Client: Which surface does this minibinder cover on SH1084, the uncharacterized protein from Staphylococcus haemolyticus?

The target is: MTKKVAIILSNEFEDIELTSPKEAIEEAGFETEIIGDTANAEVVGKHGEKVIVDVSIADAKPEDYDGLLIPGGFSPDHLRGDAEGRYGTFAKYFTKNDVPAFAICHGPQILIDTDDLNGRTLTAVLNVRKDLSNAGANVVDESVVVDKNIVTSRTPDDLDDFNREIVKQLQA

The 67-residue starting binder is: LSPLYRRVQRRLRAYYRRFRRRGNRAMASYARLVARTIRRRYLATGDLRRVARRFRRHARLARHYLQ

Co-folded model of the target and the binder:
Amino acid sequence: MTKKVAIILSNEFEDIELTSPKEAIEEAGFETEIIGDTANAEVVGKHGEKVIVDVSIADAKPEDYDGLLIPGGFSPDHLRGDAEGRYGTFAKYFTKNDVPAFAICHGPQILIDTDDLNGRTLTAVLNVRKDLSNAGANVVDESVVVDKNIVTSRTPDDLDDFNREIVKQLQA
Amino acid sequence: LSPLYRRVQRRLRAYYRRFRRRGNRAMASYARLVARTIRRRYLATGDLRRVARRFRRHARLARHYLQ
């Protein structure tokens, strides 16, 4: 059975923070699915990259996935705006069940909504590090941070390290 | 080696150098990643349609970051 990674995404994502890890995952032989508000809707990145939502958040079952990828940009802010908190609930499956979760830049903001960050070590873009610390995380400034099943990075400059650890997690 | 494959690899090396000169390490590294991926797939399958498709995706993204 081929492993499949869920990608939660909304408009204004940082384009390379989606395309680079998505390609790394797929080139390693794993599948990806984009999860957003509306199946078959177009989602557009900050720099104009366009992708189509594969599965709506209403229909997505987190237990169908072997990993979660959370790109940055303004996409995580839009996802957290969901009135029912559905993306945080979706992500909580991964933190609670030790299933790999990968988040970069602003992406770690979603993990705040899991209520599962107490004592976890992670990183993020500078803008959100205090928020993560206040949510109970041990925040460090490193290119990639691996805390068991949670892999986090800061900015696009960290993508080589980020992608390597993603593939390691999925191949384990 | 197909002329199309050779042209794609030259274009990816040009993107790599261009982003290096602009100080965009992320996009430079990405050009190298795409080049390695295309090489592996082409040597395994000879699939020129897949080579062209993968390059077009990269070129589109590169243009976004060069604007």

Consultant: A largely acidic one: the target's stretch from E14 to E27, with hydrophobic I16, plus H47 to E49 and P156 to D160. The arginine-rich binder meets it with helices 2 and 3. Every structure and binding outcome here is computed rather than measured. Each variant is made from, and compared with, the best design so far, the incumbent.

Client: What does M27I do? The binder's M27, in helix 2, rests against the target's I16.

Consultant: Predicted binding is reduced, and the binder cannot be placed reliably. A flexible, unbranched methionine may fit against I16 better than a branched isoleucine.

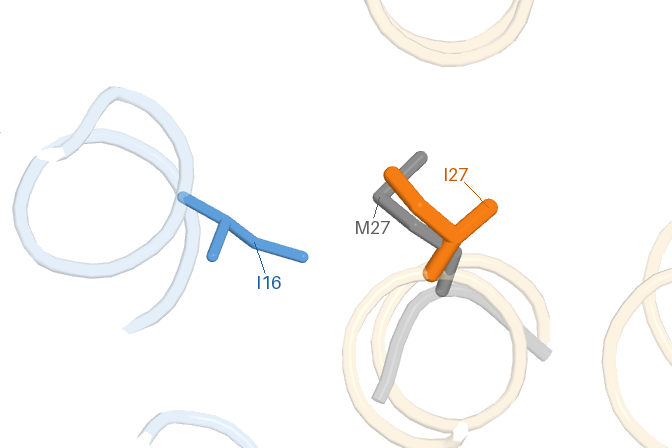
M27I beside target I16, with the old side chain gray, the new one orange and target residues blue. In every panel, a dashed line is a polar contact in that particular model; the text follows the consensus of the predictions, so the two can differ.

Client: And L1M/Q9M/R36K/H64R? Of these, only H64 in helix 3 holds steady contact, touching target H47, G48 and E49 and hydrogen-bonding to the H47 backbone.

Consultant: Predicted affinity rises, and this becomes the incumbent. R64 bonds to the backbones of both H47 and G48, while binder K36 and L33 settle against the target helix bearing E27. Arginine's reach may help, but this variant cannot apportion credit.

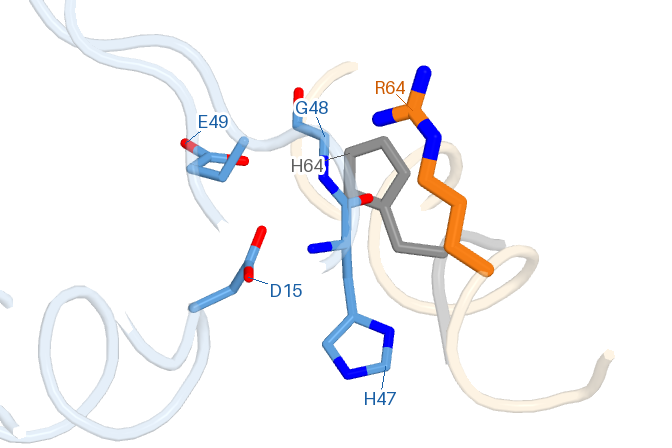
H64R with target D15, H47, G48 and E49.

Client: What about M27F/T37N/R57H? M27 touches target I16, T37 hydrogen-bonds to E23 and E27, and R57 forms a salt bridge with E49.

Consultant: The modelled interaction gets much weaker, with no dependable binding geometry. A rigid ring may suit position 27 poorly, though either other change could be responsible.

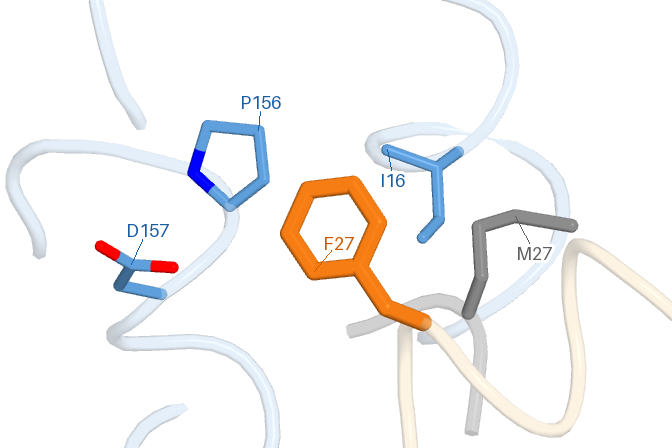
M27F with target I16, P156 and D157.

Client: How does A26W/R40Y/L61K fare? A26 lies against target P156, R40 pairs with E27, and L61 contacts D15 and T19.

Consultant: Predicted affinity falls sharply, and the binder's placement is uncertain. Crowding by tryptophan, a lost charge pair and disrupted leucine packing are all plausible causes.

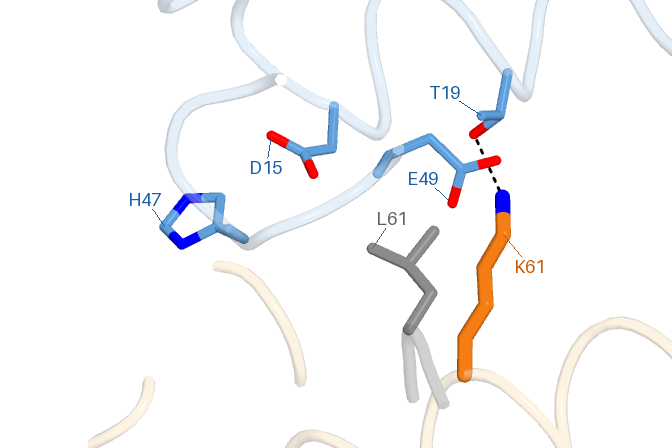
L61K with target D15, T19, H47 and E49.

Client: A14G/R56A/H58F changes binder residues with no lasting hold on the target. What happens?

Consultant: Predicted binding is essentially unchanged, so the incumbent stays. The new residues also stay off the target. Binder R57 trades its salt bridge with target E49 for simple packing, suggesting that bridge is dispensable.

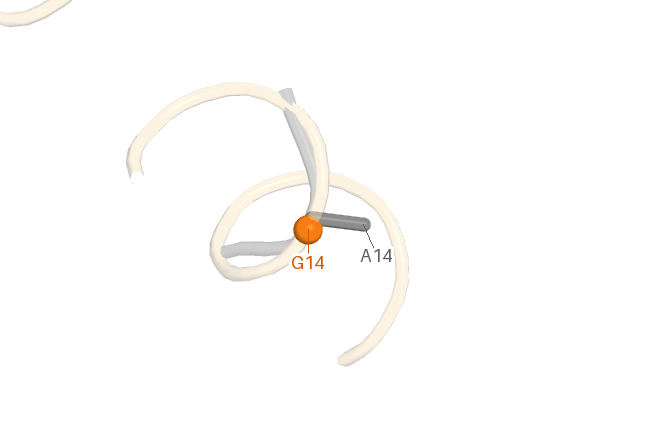
A14G, with no target residue near enough to draw.

Client: And L33Y/T37V/L61I? L33 lies on target E23, A24 and E27, T37 bonds to those glutamates, and L61 meets D15 and T19.

Consultant: Predicted affinity is probably lower. The binder shifts: Y33 reaches target D160 and hydrogen-bonds to N163, V37 loses steady contact, and I61 keeps only T19. Valine lacks threonine's hydroxyl, which may matter beside glutamates.

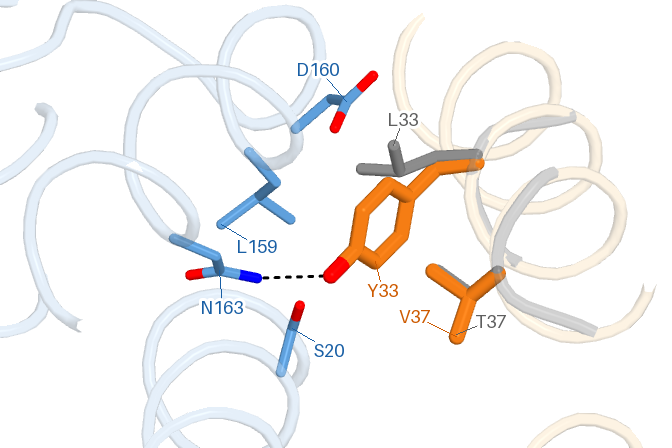
L33Y and T37V with target S20, L159, D160 and N163, the old binder overlaid on the new pose.

Client: What comes of R11Q/S29N/K36R/L61I? R11 has no steady partner, S29 hydrogen-bonds to target D160, K36 touches E27, and L61 contacts D15 and T19.

Consultant: Predicted binding is greatly reduced. In a shifted pose, R36 pairs with target D160, N29 only grazes D157, and I61 meets T19 and E49. Binder L33 leaves E23 and A24, so the new salt bridge may come at the expense of helix packing.

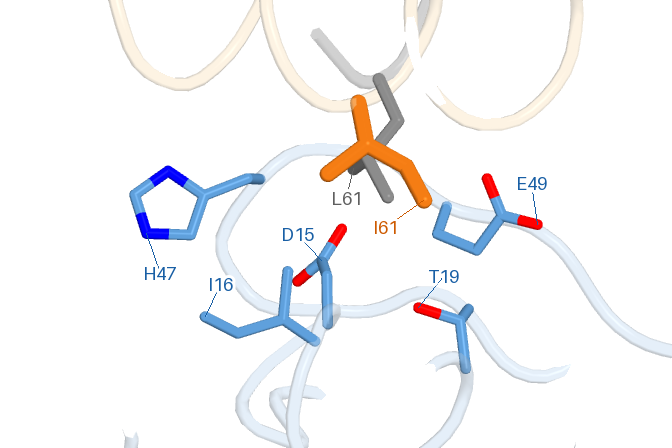
L61I with target D15, I16, T19, H47 and E49.

Client: And L4A/R50W/R56A? Neither L4 in helix 1 nor these helix 3 arginines steadily touch the target.

Consultant: The modelled interaction gets stronger, making this the incumbent. The replacements make no steady target contact either, so the contacts do not explain the gain.

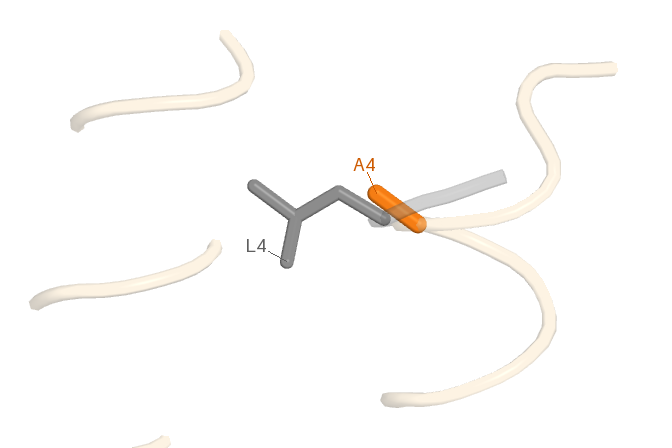
L4A, with no target residue within drawing range.

Client: What does K36Q do alone, given that the lysine leans on target E27?

Consultant: Predicted affinity is much lower. Q36 hardly reaches E27. Glutamine is neutral, so the likely cost is the loss of a positive charge beside an acidic side chain.

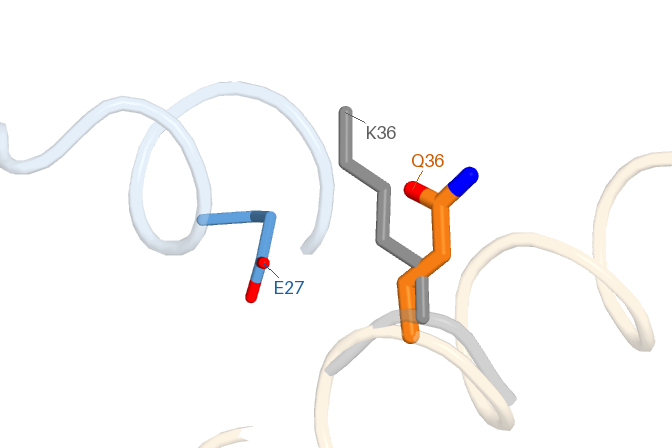
K36Q with target E27.

Client: How about R11Q/T37I/L61I/R64H? R11 is off the interface, T37 bonds to target E23 and E27, L61 touches D15 and T19, and R64 holds the H47 and G48 backbone.

Consultant: There is a large fall in predicted affinity. I37 touches the glutamates without hydrogen bonding, I61 meets T19 and E49, and H64 lacks the G48 bond. The missing polar contacts may add up.

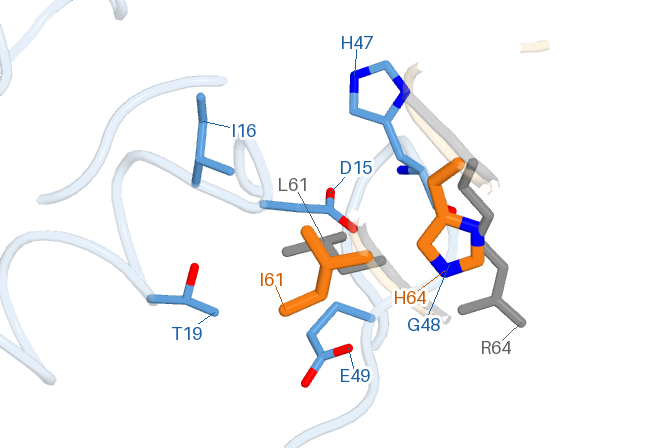
R64H and L61I with target D15, I16, T19, H47, G48 and E49.

Client: And R25H/Y30S/K36N/L61N? R25 brushes target D157 and D160, Y30 spans I16, T19, S20 and E23, K36 meets E27, and L61 covers D15 and T19.

Consultant: The modelled interaction gets far weaker, and no trustworthy pose emerges. Putting small polar residues in place of tyrosine and leucine presumably removes much of the packing surface, and positive charge goes too.

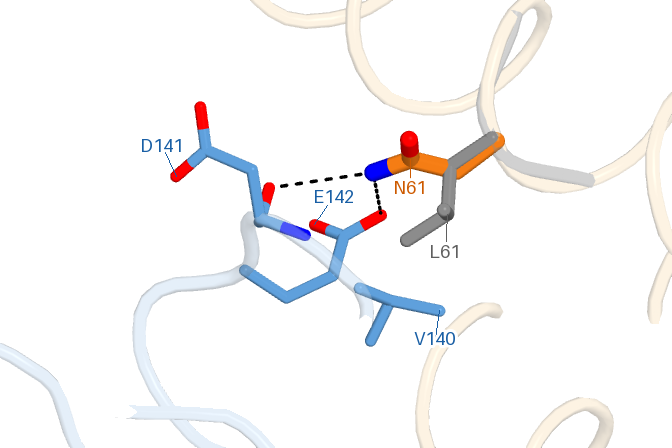
L61N with target V140, D141 and E142, the old binder overlaid on the new pose.

Client: What about H58F by itself? H58, in helix 3, has no regular target partner.

Consultant: Predicted binding is improved, and F58 joins the incumbent. It makes no steady contact either, so any benefit may lie within the binder's fold. The earlier variant containing it came out level, perhaps because A14G or the different background masked the effect.

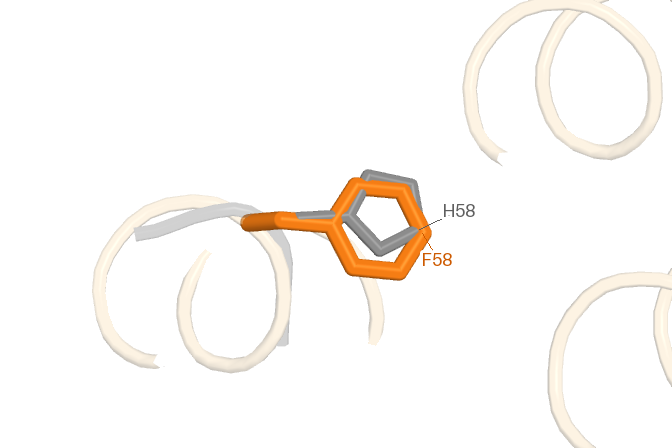
H58F, with no target residue close enough to show.

Client: And Y65N? Y65 lies against target D15, I16 and H47, hydrogen-bonding to E14 and the I16 backbone.

Consultant: Predicted affinity falls steeply. N65 has no steady contact, and neighbouring R64 stops packing against target H47. Asparagine seems too short to replace a ring that both fills this site and positions a hydroxyl.

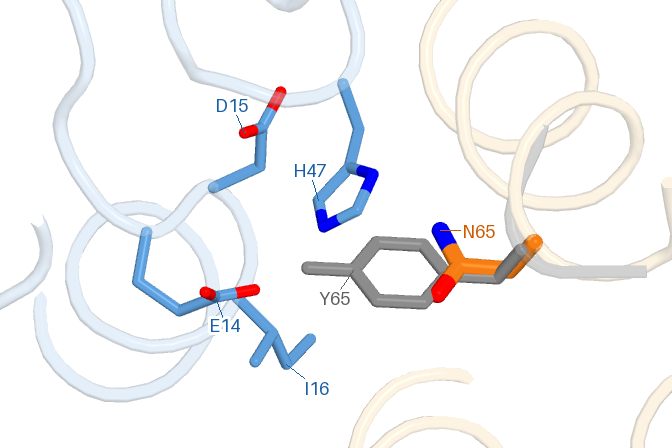
Y65N with target E14, D15, I16 and H47.

Client: What follows from A26I/Y30T/V34Y/R40K? A26 touches target P156, Y30 covers I16, T19, S20 and E23, V34 skims E23, and R40 pairs with E27.

Consultant: Predicted binding is severely reduced, without a reliable docked arrangement. Enlarging small residues while shrinking the tyrosine may spoil the fit of helix 2, though no single change can be blamed.

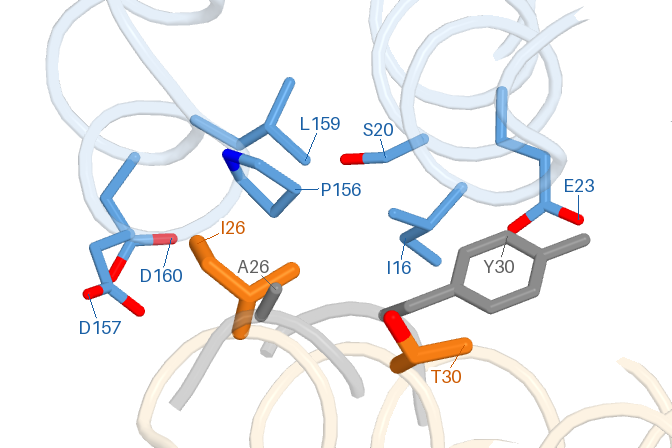
A26I and Y30T with target I16, S20, E23, P156, D157, L159 and D160.

Client: And L33N/T37N/R54N/R64S? L33 sits on target E23 and A24, T37 bonds to E23 and E27, R54 pairs with E23, and R64 holds H47 and G48.

Consultant: This gives a much weaker modelled interaction. N33 bonds to target D160 instead, N37 keeps the E23 bond but only touches E27, N54 scarcely meets E23, and S64 reaches just H47. Lost packing, charge and reach probably outweigh the new hydrogen bonds.

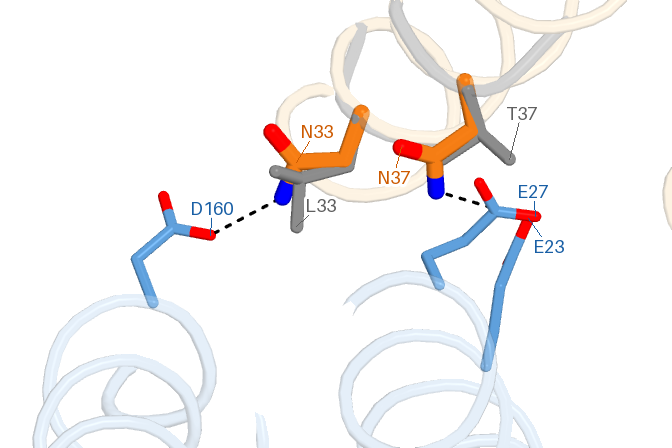
T37N and L33N with target E23, E27 and D160, the old binder overlaid on the new pose.

Client: What does R25H do alone? R25, in helix 2, lightly touches target D157 and D160.

Consultant: Predicted affinity is lower. H25 makes no steady contact. Arginine may attract those aspartates even without close packing, which a mostly neutral histidine would do poorly.

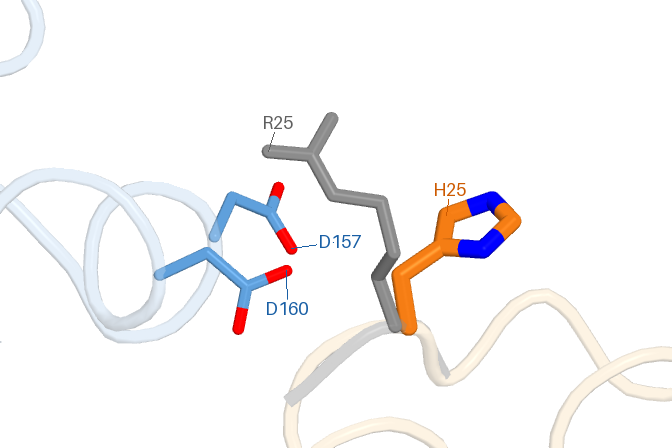
R25H with target D157 and D160.

Client: How does S29N/L33F/T37V fare? S29 bonds to target D160, L33 contacts E23 and A24, and T37 bonds to E23 and E27.

Consultant: Predicted binding is reduced by a wide margin. Each replacement touches the same partners, but the hydrogen bonds from 29 and 37 disappear. That suggests contact alone does not satisfy these carboxylates, although phenylalanine's bulk could contribute.

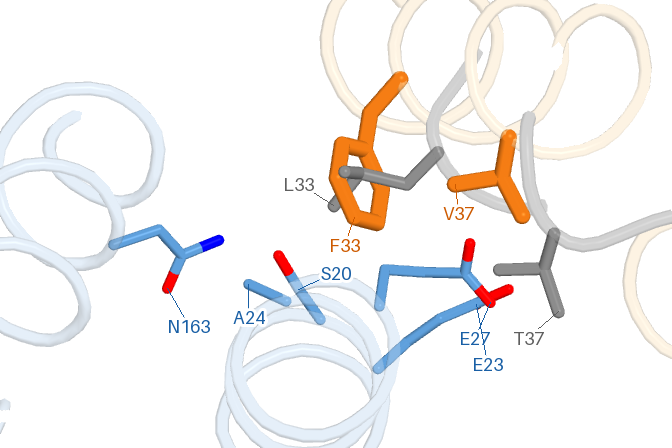
L33F and T37V with target S20, E23, A24, E27 and N163.

Client: And K36N, at the lysine beside target E27?

Consultant: The modelled interaction gets weaker. N36 still touches E27, while binder Y65 loses its packing against D15 and I16. As with glutamine, the missing positive charge is a plausible cause.

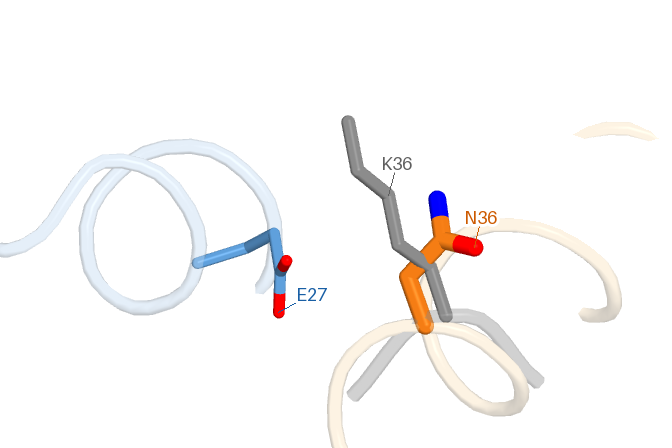
K36N with target E27.

Client: What about R64H alone? R64 rests on target H47 and G48 and bonds to the H47 backbone.

Consultant: Predicted affinity falls. H64 touches and bonds to H47 but loses G48, and binder Y65 gives up its D15 packing and I16 backbone bond. This supports a role for the longer arginine in the earlier gain.

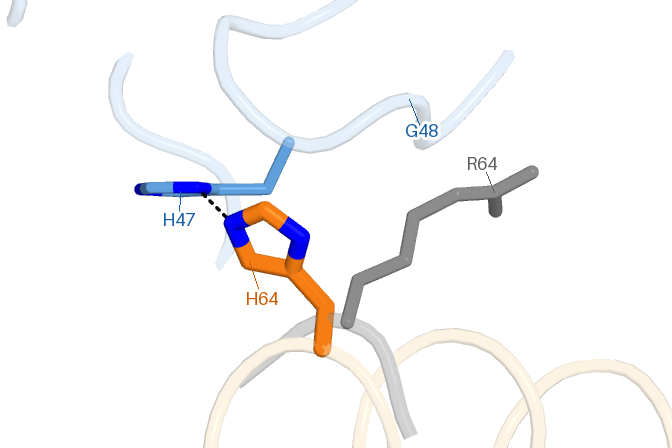
R64H with target H47 and G48.

Client: Which design is best overall?

Consultant: The one carrying L1M/L4A/Q9M/R36K/R50W/R56A/H58F/H64R. Its predicted affinity is far higher than the starting binder's, and its interface is modelled with confidence.

Its sequence is: MSPAYRRVMRRLRAYYRRFRRRGNRAMASYARLVAKTIRRRYLATGDLRWVARRFARFARLARRYLQ

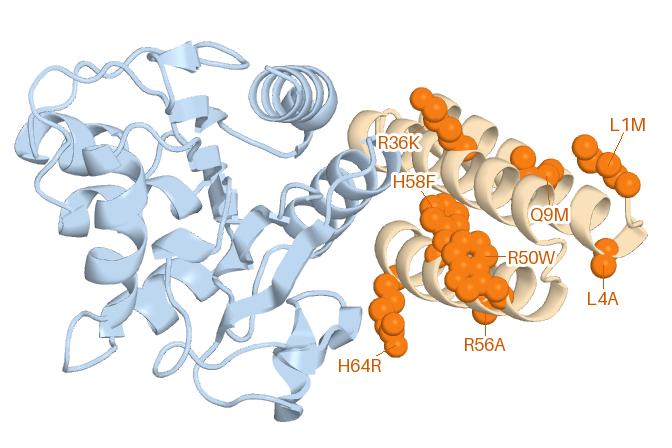
The whole final complex, with the target pale blue, the binder pale orange and side chains that differ from the start as orange spheres.

Client: So what does this target want from a binder?

Consultant: The predictions favor close packing around the target's I16, with positive charges and hydrogen-bond donors facing its acidic residues. Single changes give the clearest evidence. They favor the binder's tyrosine at 65 against target E14, D15, I16 and H47, flexible methionine at 27 on I16, lysine at 36 beside E27, long arginine at 64 along H47 and G48, and arginine at 25 near D157 and D160. Phenylalanine at 58 helps without steady target contact.

Combined changes suggest, less firmly, keeping the binder's small A26, aromatic Y30, leucines at 33 and 61, hydroxyls at S29 and T37, and the salt bridges from R40 and R54 to target E27 and E23 respectively. The predictions argue against shrinking the interface tyrosines, neutralizing position 25 or 36, and replacing T37 with a nonpolar side chain. Nor do they reward variants that pick up new contacts by shifting the binder toward target D160.